The target is a bacterial nucleic-acid-binding protein: MTGIDTNVLVRYITRDHPEQYKAAKRHLESNCTQEDPGYVNVIVLCELAWVLTTAYDAASEEVARVIDQLLRTRQLQIQCRDQVRSALAEHRDSRAGFPDCLIGHLNREEGAGETVTFDQDAAQMGRWRELEW

The starting binder is a nanobody: QVQLQESGGGLVQPGGSLRLSCAASGRIDVAYVTSWFRQAPGKEREFVATASRGLRVTFYADSVQGRFTVSRDNAKNTVYLQMNSLKPEDTAVYYCAILPFFGSRDGTDYWGQGTQVTVSS

Predicted starting complex, target first:
Amino acid sequence: MTGIDTNVLVRYITRDHPEQYKAAKRHLESNCTQEDPGYVNVIVLCELAWVLTTAYDAASEEVARVIDQLLRTRQLQIQCRDQVRSALAEHRDSRAGFPDCLIGHLNREEGAGETVTFDQDAAQMGRWRELEW
Amino acid sequence: QVQLQESGGGLVQPGGSLRLSCAASGRIDVAYVTSWFRQAPGKEREFVATASRGLRVTFYADSVQGRFTVSRDNAKNTVYLQMNSLKPEDTAVYYCAILPFFGSRDGTDYWGQGTQVTVSS
Repeated sequence: MTGIDTNVLVRYITRDHPEQYKAAKRHLESNCTQEDPGYVNVIVLCELAWVLTTAYDAASEEVARVIDQLLRTRQLQIQCRDQVRSALAEHRDSRAGFPDCLIGHLNREEGAGETVTFDQDAAQMGRWRELEW
Repeated sequence: QVQLQESGGGLVQPGGSLRLSCAASGRIDVAYVTSWFRQAPGKEREFVATASRGLRVTFYADSVQGRFTVSRDNAKNTVYLQMNSLKPEDTAVYYCAILPFFGSRDGTDYWGQGTQVTVSS
């Protein structure tokens, strides 16, 4: 099992670097199998969403499609898969970014009653609270 | 469906400059990047440069790094390749392309017809 870094996914998704794309494709489609998967952790998923949005001008629906397709990729093992699915659903149904949705779902899974923030937009999500100062 | 059309090629002396244009029509708003390739006679097509939608990500082949610059006019759906300090080895047909990407609705790549650049003394 190999861990997959964010830039490998970015090269594979965007095809912005032909030689690195070719190497990423070979690893993700040939070297990774259901019996020996590539591992994608939640840090990588959040960084990927951020990179696509800020560096590639991806719309929220484009980010959602990418995350959904990664979840459907059988040779990839996704960390906290159930919380990632729940975060994806919240992201599609709201104006919240995918990483914020995932933070909230991961925190709740560990027994946090709420997530506190200074971000007014994030505070609009259920079980989030804006910190006063 | 996407159609790409290059223009701006021509004959130039070594050390000169040209700006190529890649005008796009159709649904180009779904691709993350547009790429430039070139092909000299008897050689394989090679990568030249990549430009993301907002130009925040660019890549250049080593042979053109520092001499070529990509830019965009998104209102005109046009990508540019500014070529400075041209050398005889830059002589080729230049193509712009949109390659299939993860999550695209079809697996079709799109290529322009090409524009000839000739650098000769």

The site on the target combines a largely hydrophobic helical patch (Tyr12, Ile13, Leu52, Val66), a loop running from Arg15 to His17, and a stretch from Thr54 to Ala58, with Glu62 and Arg65 nearby. Both chains are numbered sequentially, without an antibody scheme. All structures and outcomes here are unverified predictions from a structural model, not measurements. Each candidate is made from, and compared with, the best design so far, called the reference.

The first candidate is Arg56Thr/Leu99Gln/Phe102Val/Gly103Leu. Binder Arg56 hydrogen-bonds to the backbone of target Thr54 and forms a salt bridge with target Asp57. Leu99 rests on target Arg15, Phe102 covers the hydrophobic patch, and Gly103 grazes target Gln69. The variant seems, in the model, to bind far less strongly than the reference. The pose shifts, Thr56 loses the polar links, and Leu103 takes over part of the patch that Val102 hardly reaches. No single change can be blamed.

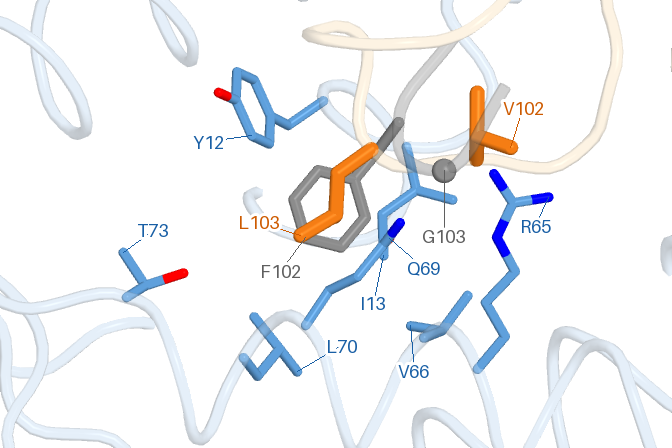
Phe102Val and Gly103Leu near target Tyr12, Ile13 and Gln69, with old side chains gray, new ones orange and target residues blue. In every panel, a dashed line is a polar contact in that particular model; the text counts only contacts that most of the models share.

Phe59Leu changes a CDR2 ring that lies against target Arg11, Asp16 and His17. Predicted affinity declines sharply. The model finds no reliable pose, suggesting that this version of the binder depends on the ring's broad contact.

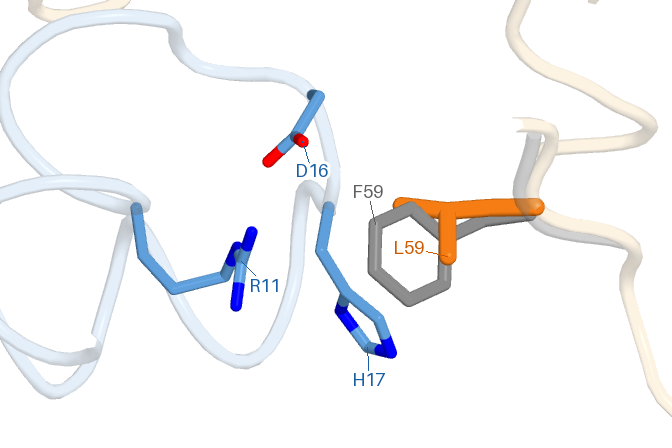
Phe59Leu, overlaid on the reference pose, by target Arg11, Asp16 and His17.

In Tyr32Lys/Arg53Tyr/Val57Leu/Phe102Leu, binder Tyr32 and Val57 start out against target Tyr56, Arg53 pairs with target Glu62, and Phe102 sits on the patch. The set is predicted to destabilize the complex greatly. No dependable pose remains. Losing a salt bridge while placing a charge near hydrophobic surface is a plausible cause.

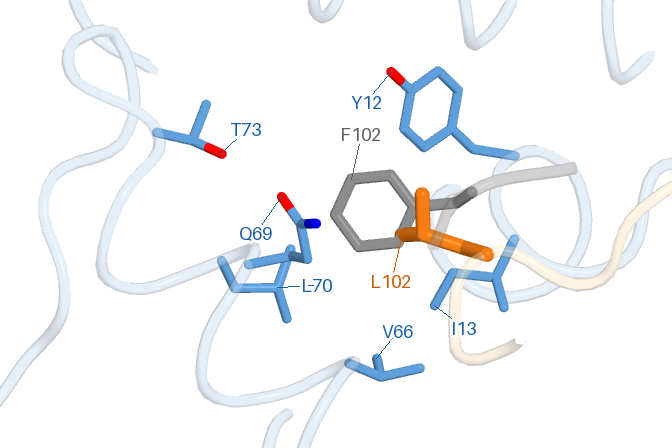
Phe102Leu near target Tyr12, Ile13, Val66 and Gln69.

Arg56Val/Leu99Ile puts branched side chains in place of the arginine that reaches target Thr54 and Asp57 and the leucine on target Arg15. This binder falls far short of the reference in modelled binding. Its placement is uncertain, though valine clearly cannot supply arginine's polar interactions.

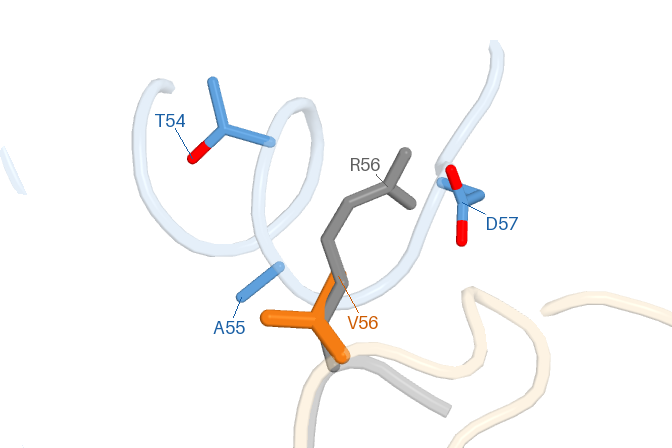
Arg56Val, overlaid on the reference pose, by target Thr54, Ala55 and Asp57.

Val30His/Arg53Asn/Phe59Asn/Pro100Met spans all three CDRs. Val30 brushes target Glu62, Arg53 engages target Asp57 and Glu62, Phe59 lies on the Asp16 loop, and the Pro100 backbone bonds to target Arg15. The changes are expected to lower affinity greatly. His30 and Asn59 make new hydrogen bonds, but these apparently cannot offset the loss of the Arg53 and Pro100 links and of packing by Phe59 and binder Tyr32.

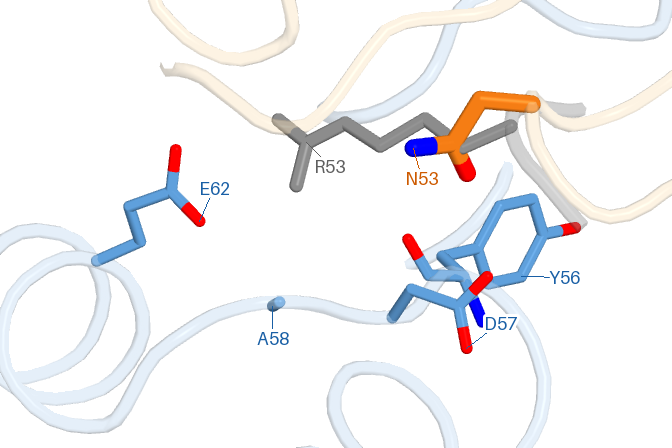
Arg53Asn near target Tyr56, Asp57 and Glu62.

Arg56Ser alone shortens the side chain that touches target Thr54, Ala55 and Asp57. It yields a much looser predicted binder. Serine keeps only the Ala55 contact, so arginine's reach and hydrogen-bonding ability probably matter here.

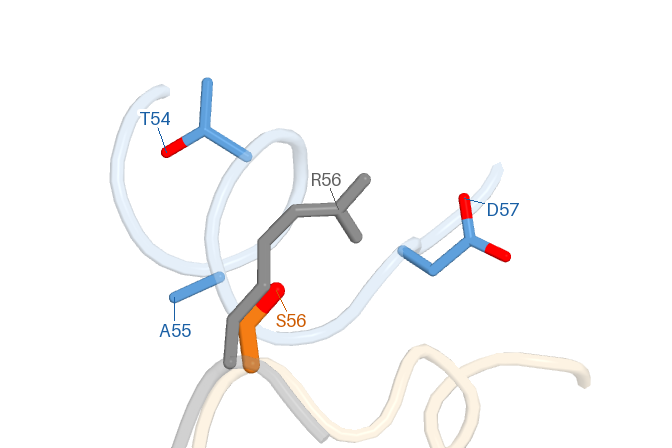
Arg56Ser near target Thr54, Ala55 and Asp57.

Gly107Tyr changes a CDR3 residue with no consistent target contact. The variant is predicted to bind more strongly and becomes the reference. Tyr107 makes no consistent contact either, but binder Asp109 gains a salt bridge with target Arg15, while Phe102 leaves target Val66. The effect may be indirect, with tyrosine restricting the shape of a flexible loop.

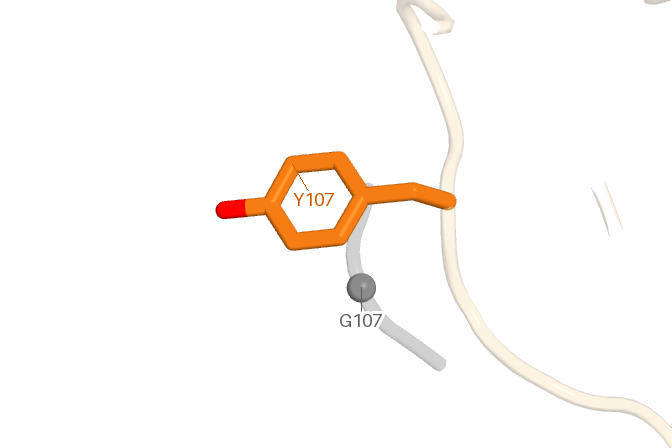
Gly107Tyr, with the old binder overlaid on the new pose and no target residue close enough to draw.

Ser52Phe/Arg56Tyr places rings where Ser52 nestles against target Tyr56 and binder Arg56 meets target Thr54 and Ala55. Computed affinity drops steeply. No convincing pose emerges; crowding at position 52 and the lost arginine could both contribute.

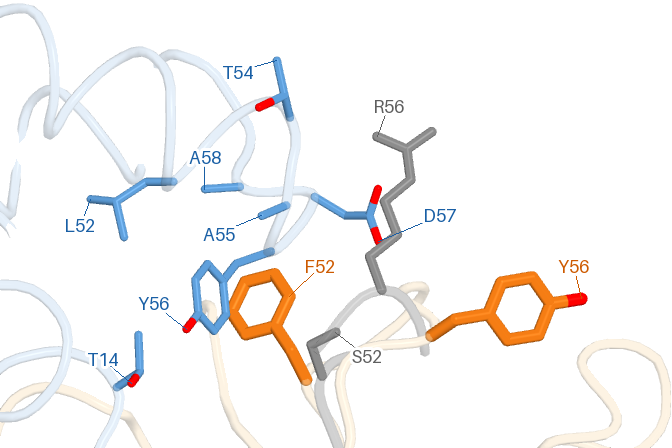
Ser52Phe and Arg56Tyr, overlaid on the reference pose, by target Thr54, Ala55 and Tyr56.

Arg53His/Arg56Leu/Pro100Asp/Asp109Gln alters the arginines bonded to the backbone of target Asp57 and Thr54, and the proline and aspartate that hold target Arg15. The modelled complex is heavily destabilized. It has no settled pose, perhaps because polar anchors in CDR2 and CDR3 are disturbed together.

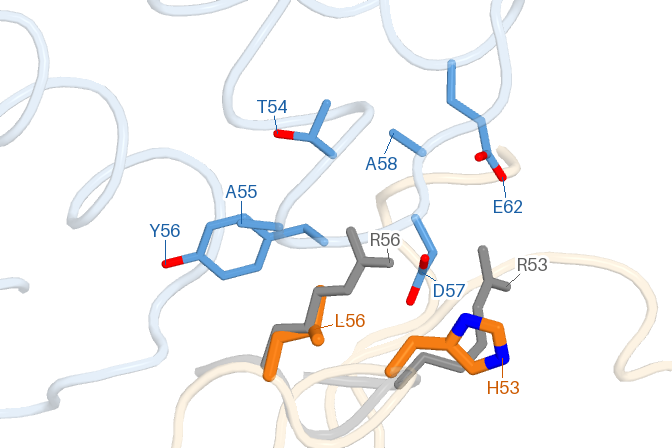
Arg56Leu and Arg53His, overlaid on the reference pose, by target Thr54, Asp57 and Glu62.

Phe59Leu returns on the Tyr107 reference, where the ring still touches target Arg11, Asp16 and His17. This binder badly underperforms the reference in predicted binding. Again no trustworthy pose appears, so Tyr107 alone does not seem to make the ring dispensable.

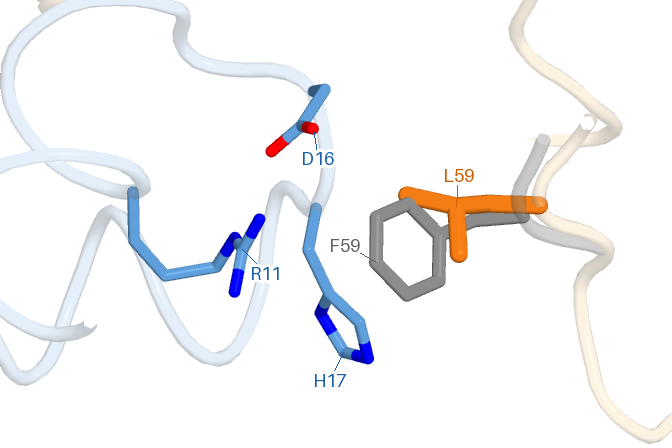
Phe59Leu in the Tyr107 binder, overlaid on the reference pose, by target Arg11, Asp16 and His17.

Phe59Asn/Phe101Val/Gly103Trp/Arg105Asp changes that same ring, along with Phe101, which grazes target Ile13, and Gly103 and Arg105, both beside target Arg65. The set is expected to reduce affinity greatly. The binder docks differently, with Trp103 on target Tyr12, Glu29 and Gln75, and Asp105 paired with target Arg74. These contacts say little about what each change would do in the original pose.

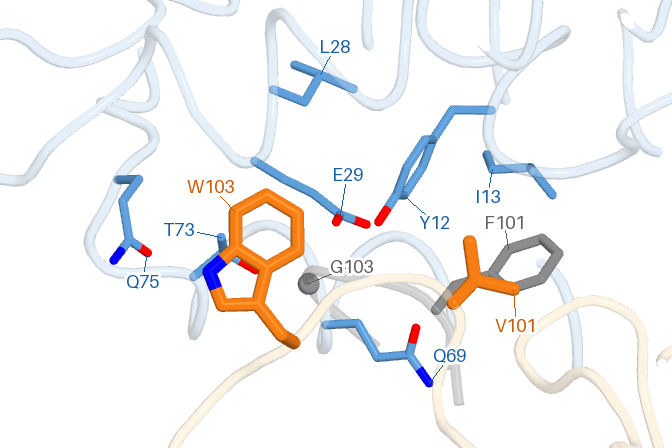
Phe101Val and Gly103Trp near target Tyr12, Ile13, Glu29 and Gln75, with the old binder overlaid on the new pose.

Val30Gly/Phe102Leu trims a valine with no lasting contact and the ring on target Tyr12, Ile13, Gln69 and Leu70. The pair yields a tighter predicted binder and is carried forward. Leu102 gives up Leu70 but keeps the other packing and a backbone hydrogen bond to Ile13. Binder Tyr107 now rests on target Arg15, and Arg105 pairs with target Glu61. The loops may seat better, but neither change can be credited alone.

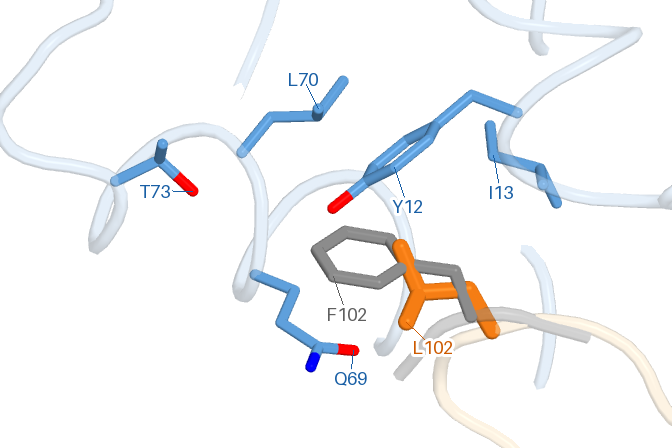
Phe102Leu near target Tyr12, Ile13, Gln69 and Leu70.

Phe59Leu/Arg105Glu changes the ring on target Arg11, Asp16 and His17, and an arginine that pairs with target Glu61 but lies close to the like charge of target Arg65. Modelled binding is about as strong as that of the reference, which stays. Leu59 retains Asp16 and His17, and Glu105 forms a salt bridge with Arg65. Either this pairing or the improved background may explain why leucine is now tolerated.

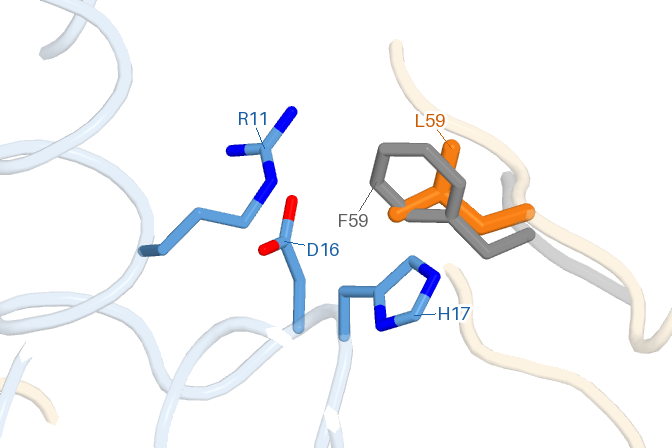
Phe59Leu near target Arg11, Asp16 and His17.

Val33Asp/Leu99Tyr replaces a valine touching target Asp16 and Tyr56 and the leucine on target Arg15. Predicted affinity falls sharply. The model cannot place the binder with confidence. Repulsion between binder Asp33 and target Asp16 is a likely factor, although the change is not tested alone.

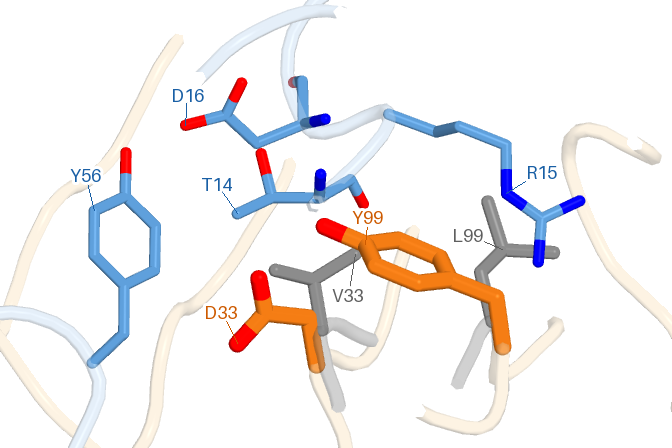
Val33Asp and Leu99Tyr, overlaid on the reference pose, by target Arg15, Asp16 and Tyr56.

In Ala31Asn/Leu99Phe, the alanine touches target Ala58 and bonds through its backbone to target Glu62, while the leucine lies on target Arg15. The computed complex is about as stable as before, and the reference stays. Phe99 keeps the Arg15 contact, and Asn31 adds hydrogen bonds to Glu62 and the backbone of target Tyr56. Binder Ser52 and Gly54 lose theirs, which may cancel the gain.

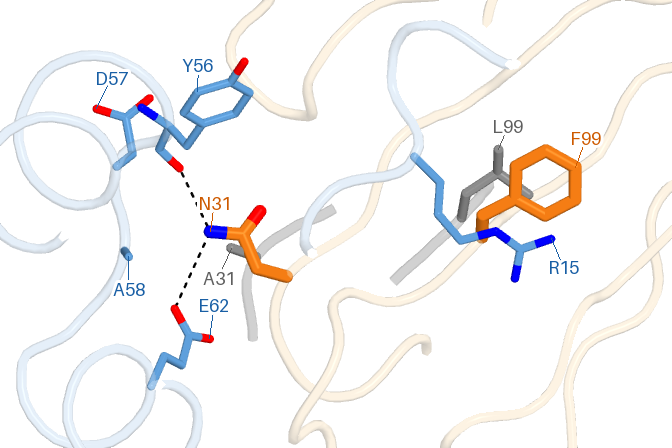
Ala31Asn and Leu99Phe near target Arg15, Tyr56, Ala58 and Glu62.

Leu102Phe/Arg105Ile changes the leucine on target Tyr12, Ile13 and Gln69, and the arginine between target Glu61 and Arg65. This binder roughly matches the reference in predicted binding and is not kept. Phe102 makes the same contacts as leucine, so either appears to fit. Ile105 still lies against Arg65, shedding both a salt bridge and a repulsion, which may balance.

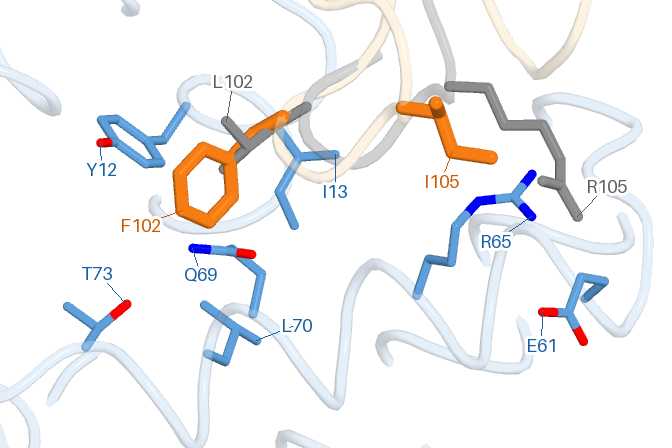
Leu102Phe and Arg105Ile near target Ile13, Glu61, Arg65 and Gln69.

Gly54Asn/Phe59Leu/Phe101Met/Arg105Asp touches both CDR2 and CDR3. The Gly54 backbone bonds to target Asp57, Phe59 lies on the Asp16 loop, Phe101 contacts target Ile13, Thr14, Leu52 and Tyr56, and Arg105 faces target Glu61 and Arg65. The set is expected to raise affinity and becomes the reference. Asn54 hydrogen-bonds to Asp57 and the backbone of target Thr54, and binder Arg53 gains a salt bridge with Asp57. Met101 extends from Ile13 and Leu52 to target Ala58 and Glu62, Asp105 pairs with Arg65, and Leu59 keeps only Asp16. Since a similar 59/105 pair is neutral, Asn54 or Met101 may supply the gain, but neither is isolated.

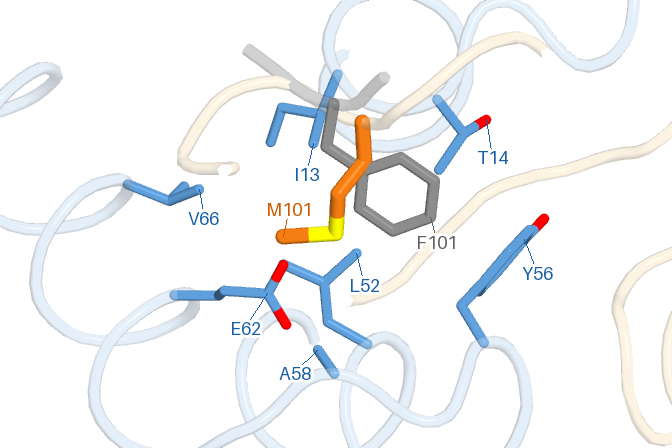
Phe101Met near target Ile13, Leu52, Ala58 and Glu62.

Thr50His/Arg56Gln changes the residues that hydrogen-bond to the backbone of target Asp16 and Thr54, respectively. It yields a far looser binder in the model. His50 touches target Asp16 and Pro18, and Gln56 touches target Ala55, but both hydrogen bonds disappear, as does the one from binder Asn54 to target Asp57. Simple contact seems a poor substitute for these bonds.

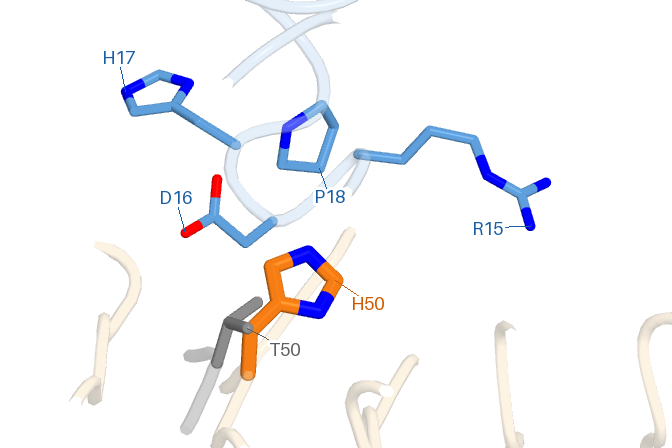
Thr50His near target Arg15, Asp16, His17 and Pro18.

The best design carries Val30Gly/Gly54Asn/Phe59Leu/Phe101Met/Phe102Leu/Arg105Asp/Gly107Tyr. It has a confidently modelled interface and is predicted to bind far better than the start: QVQLQESGGGLVQPGGSLRLSCAASGRIDGAYVTSWFRQAPGKEREFVATASRNLRVTLYADSVQGRFTVSRDNAKNTVYLQMNSLKPEDTAVYYCAILPMLGSDDYTDYWGQGTQVTVSS

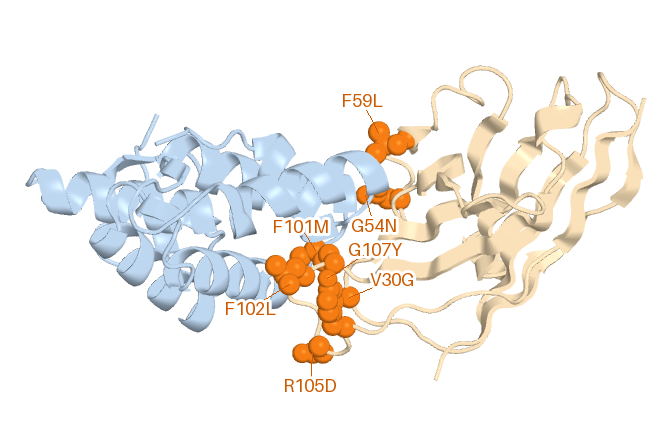
The whole final complex, with the target pale blue, the binder pale orange and side chains that differ from the start as orange spheres.

The predictions favor a binder that covers the patch around target Ile13 with sizeable hydrophobic side chains: methionine or phenylalanine at 101, and leucine or phenylalanine at 102, whose backbone bonds to Ile13. They favor holding target Arg15 with the Pro100 backbone, Tyr107 and Asp109. An acid at 105 complements target Arg65, though arginine and isoleucine are tolerated there.

In CDR2, the model favors polar side chains that reach the target's backbone and Asp57: Thr50, Arg53, Asn54 and especially Arg56. Every candidate that replaces Arg56 fares far worse, although only serine is tested alone. Position 59 accepts leucine only in designs that also carry Gly30, Leu102 and an acid at 105, so phenylalanine is the safer choice elsewhere. On the weaker evidence of combined changes, avoid an acid at 33 beside target Asp16, bulk at 50, 52 or 103, and a side chain as small as valine at 102.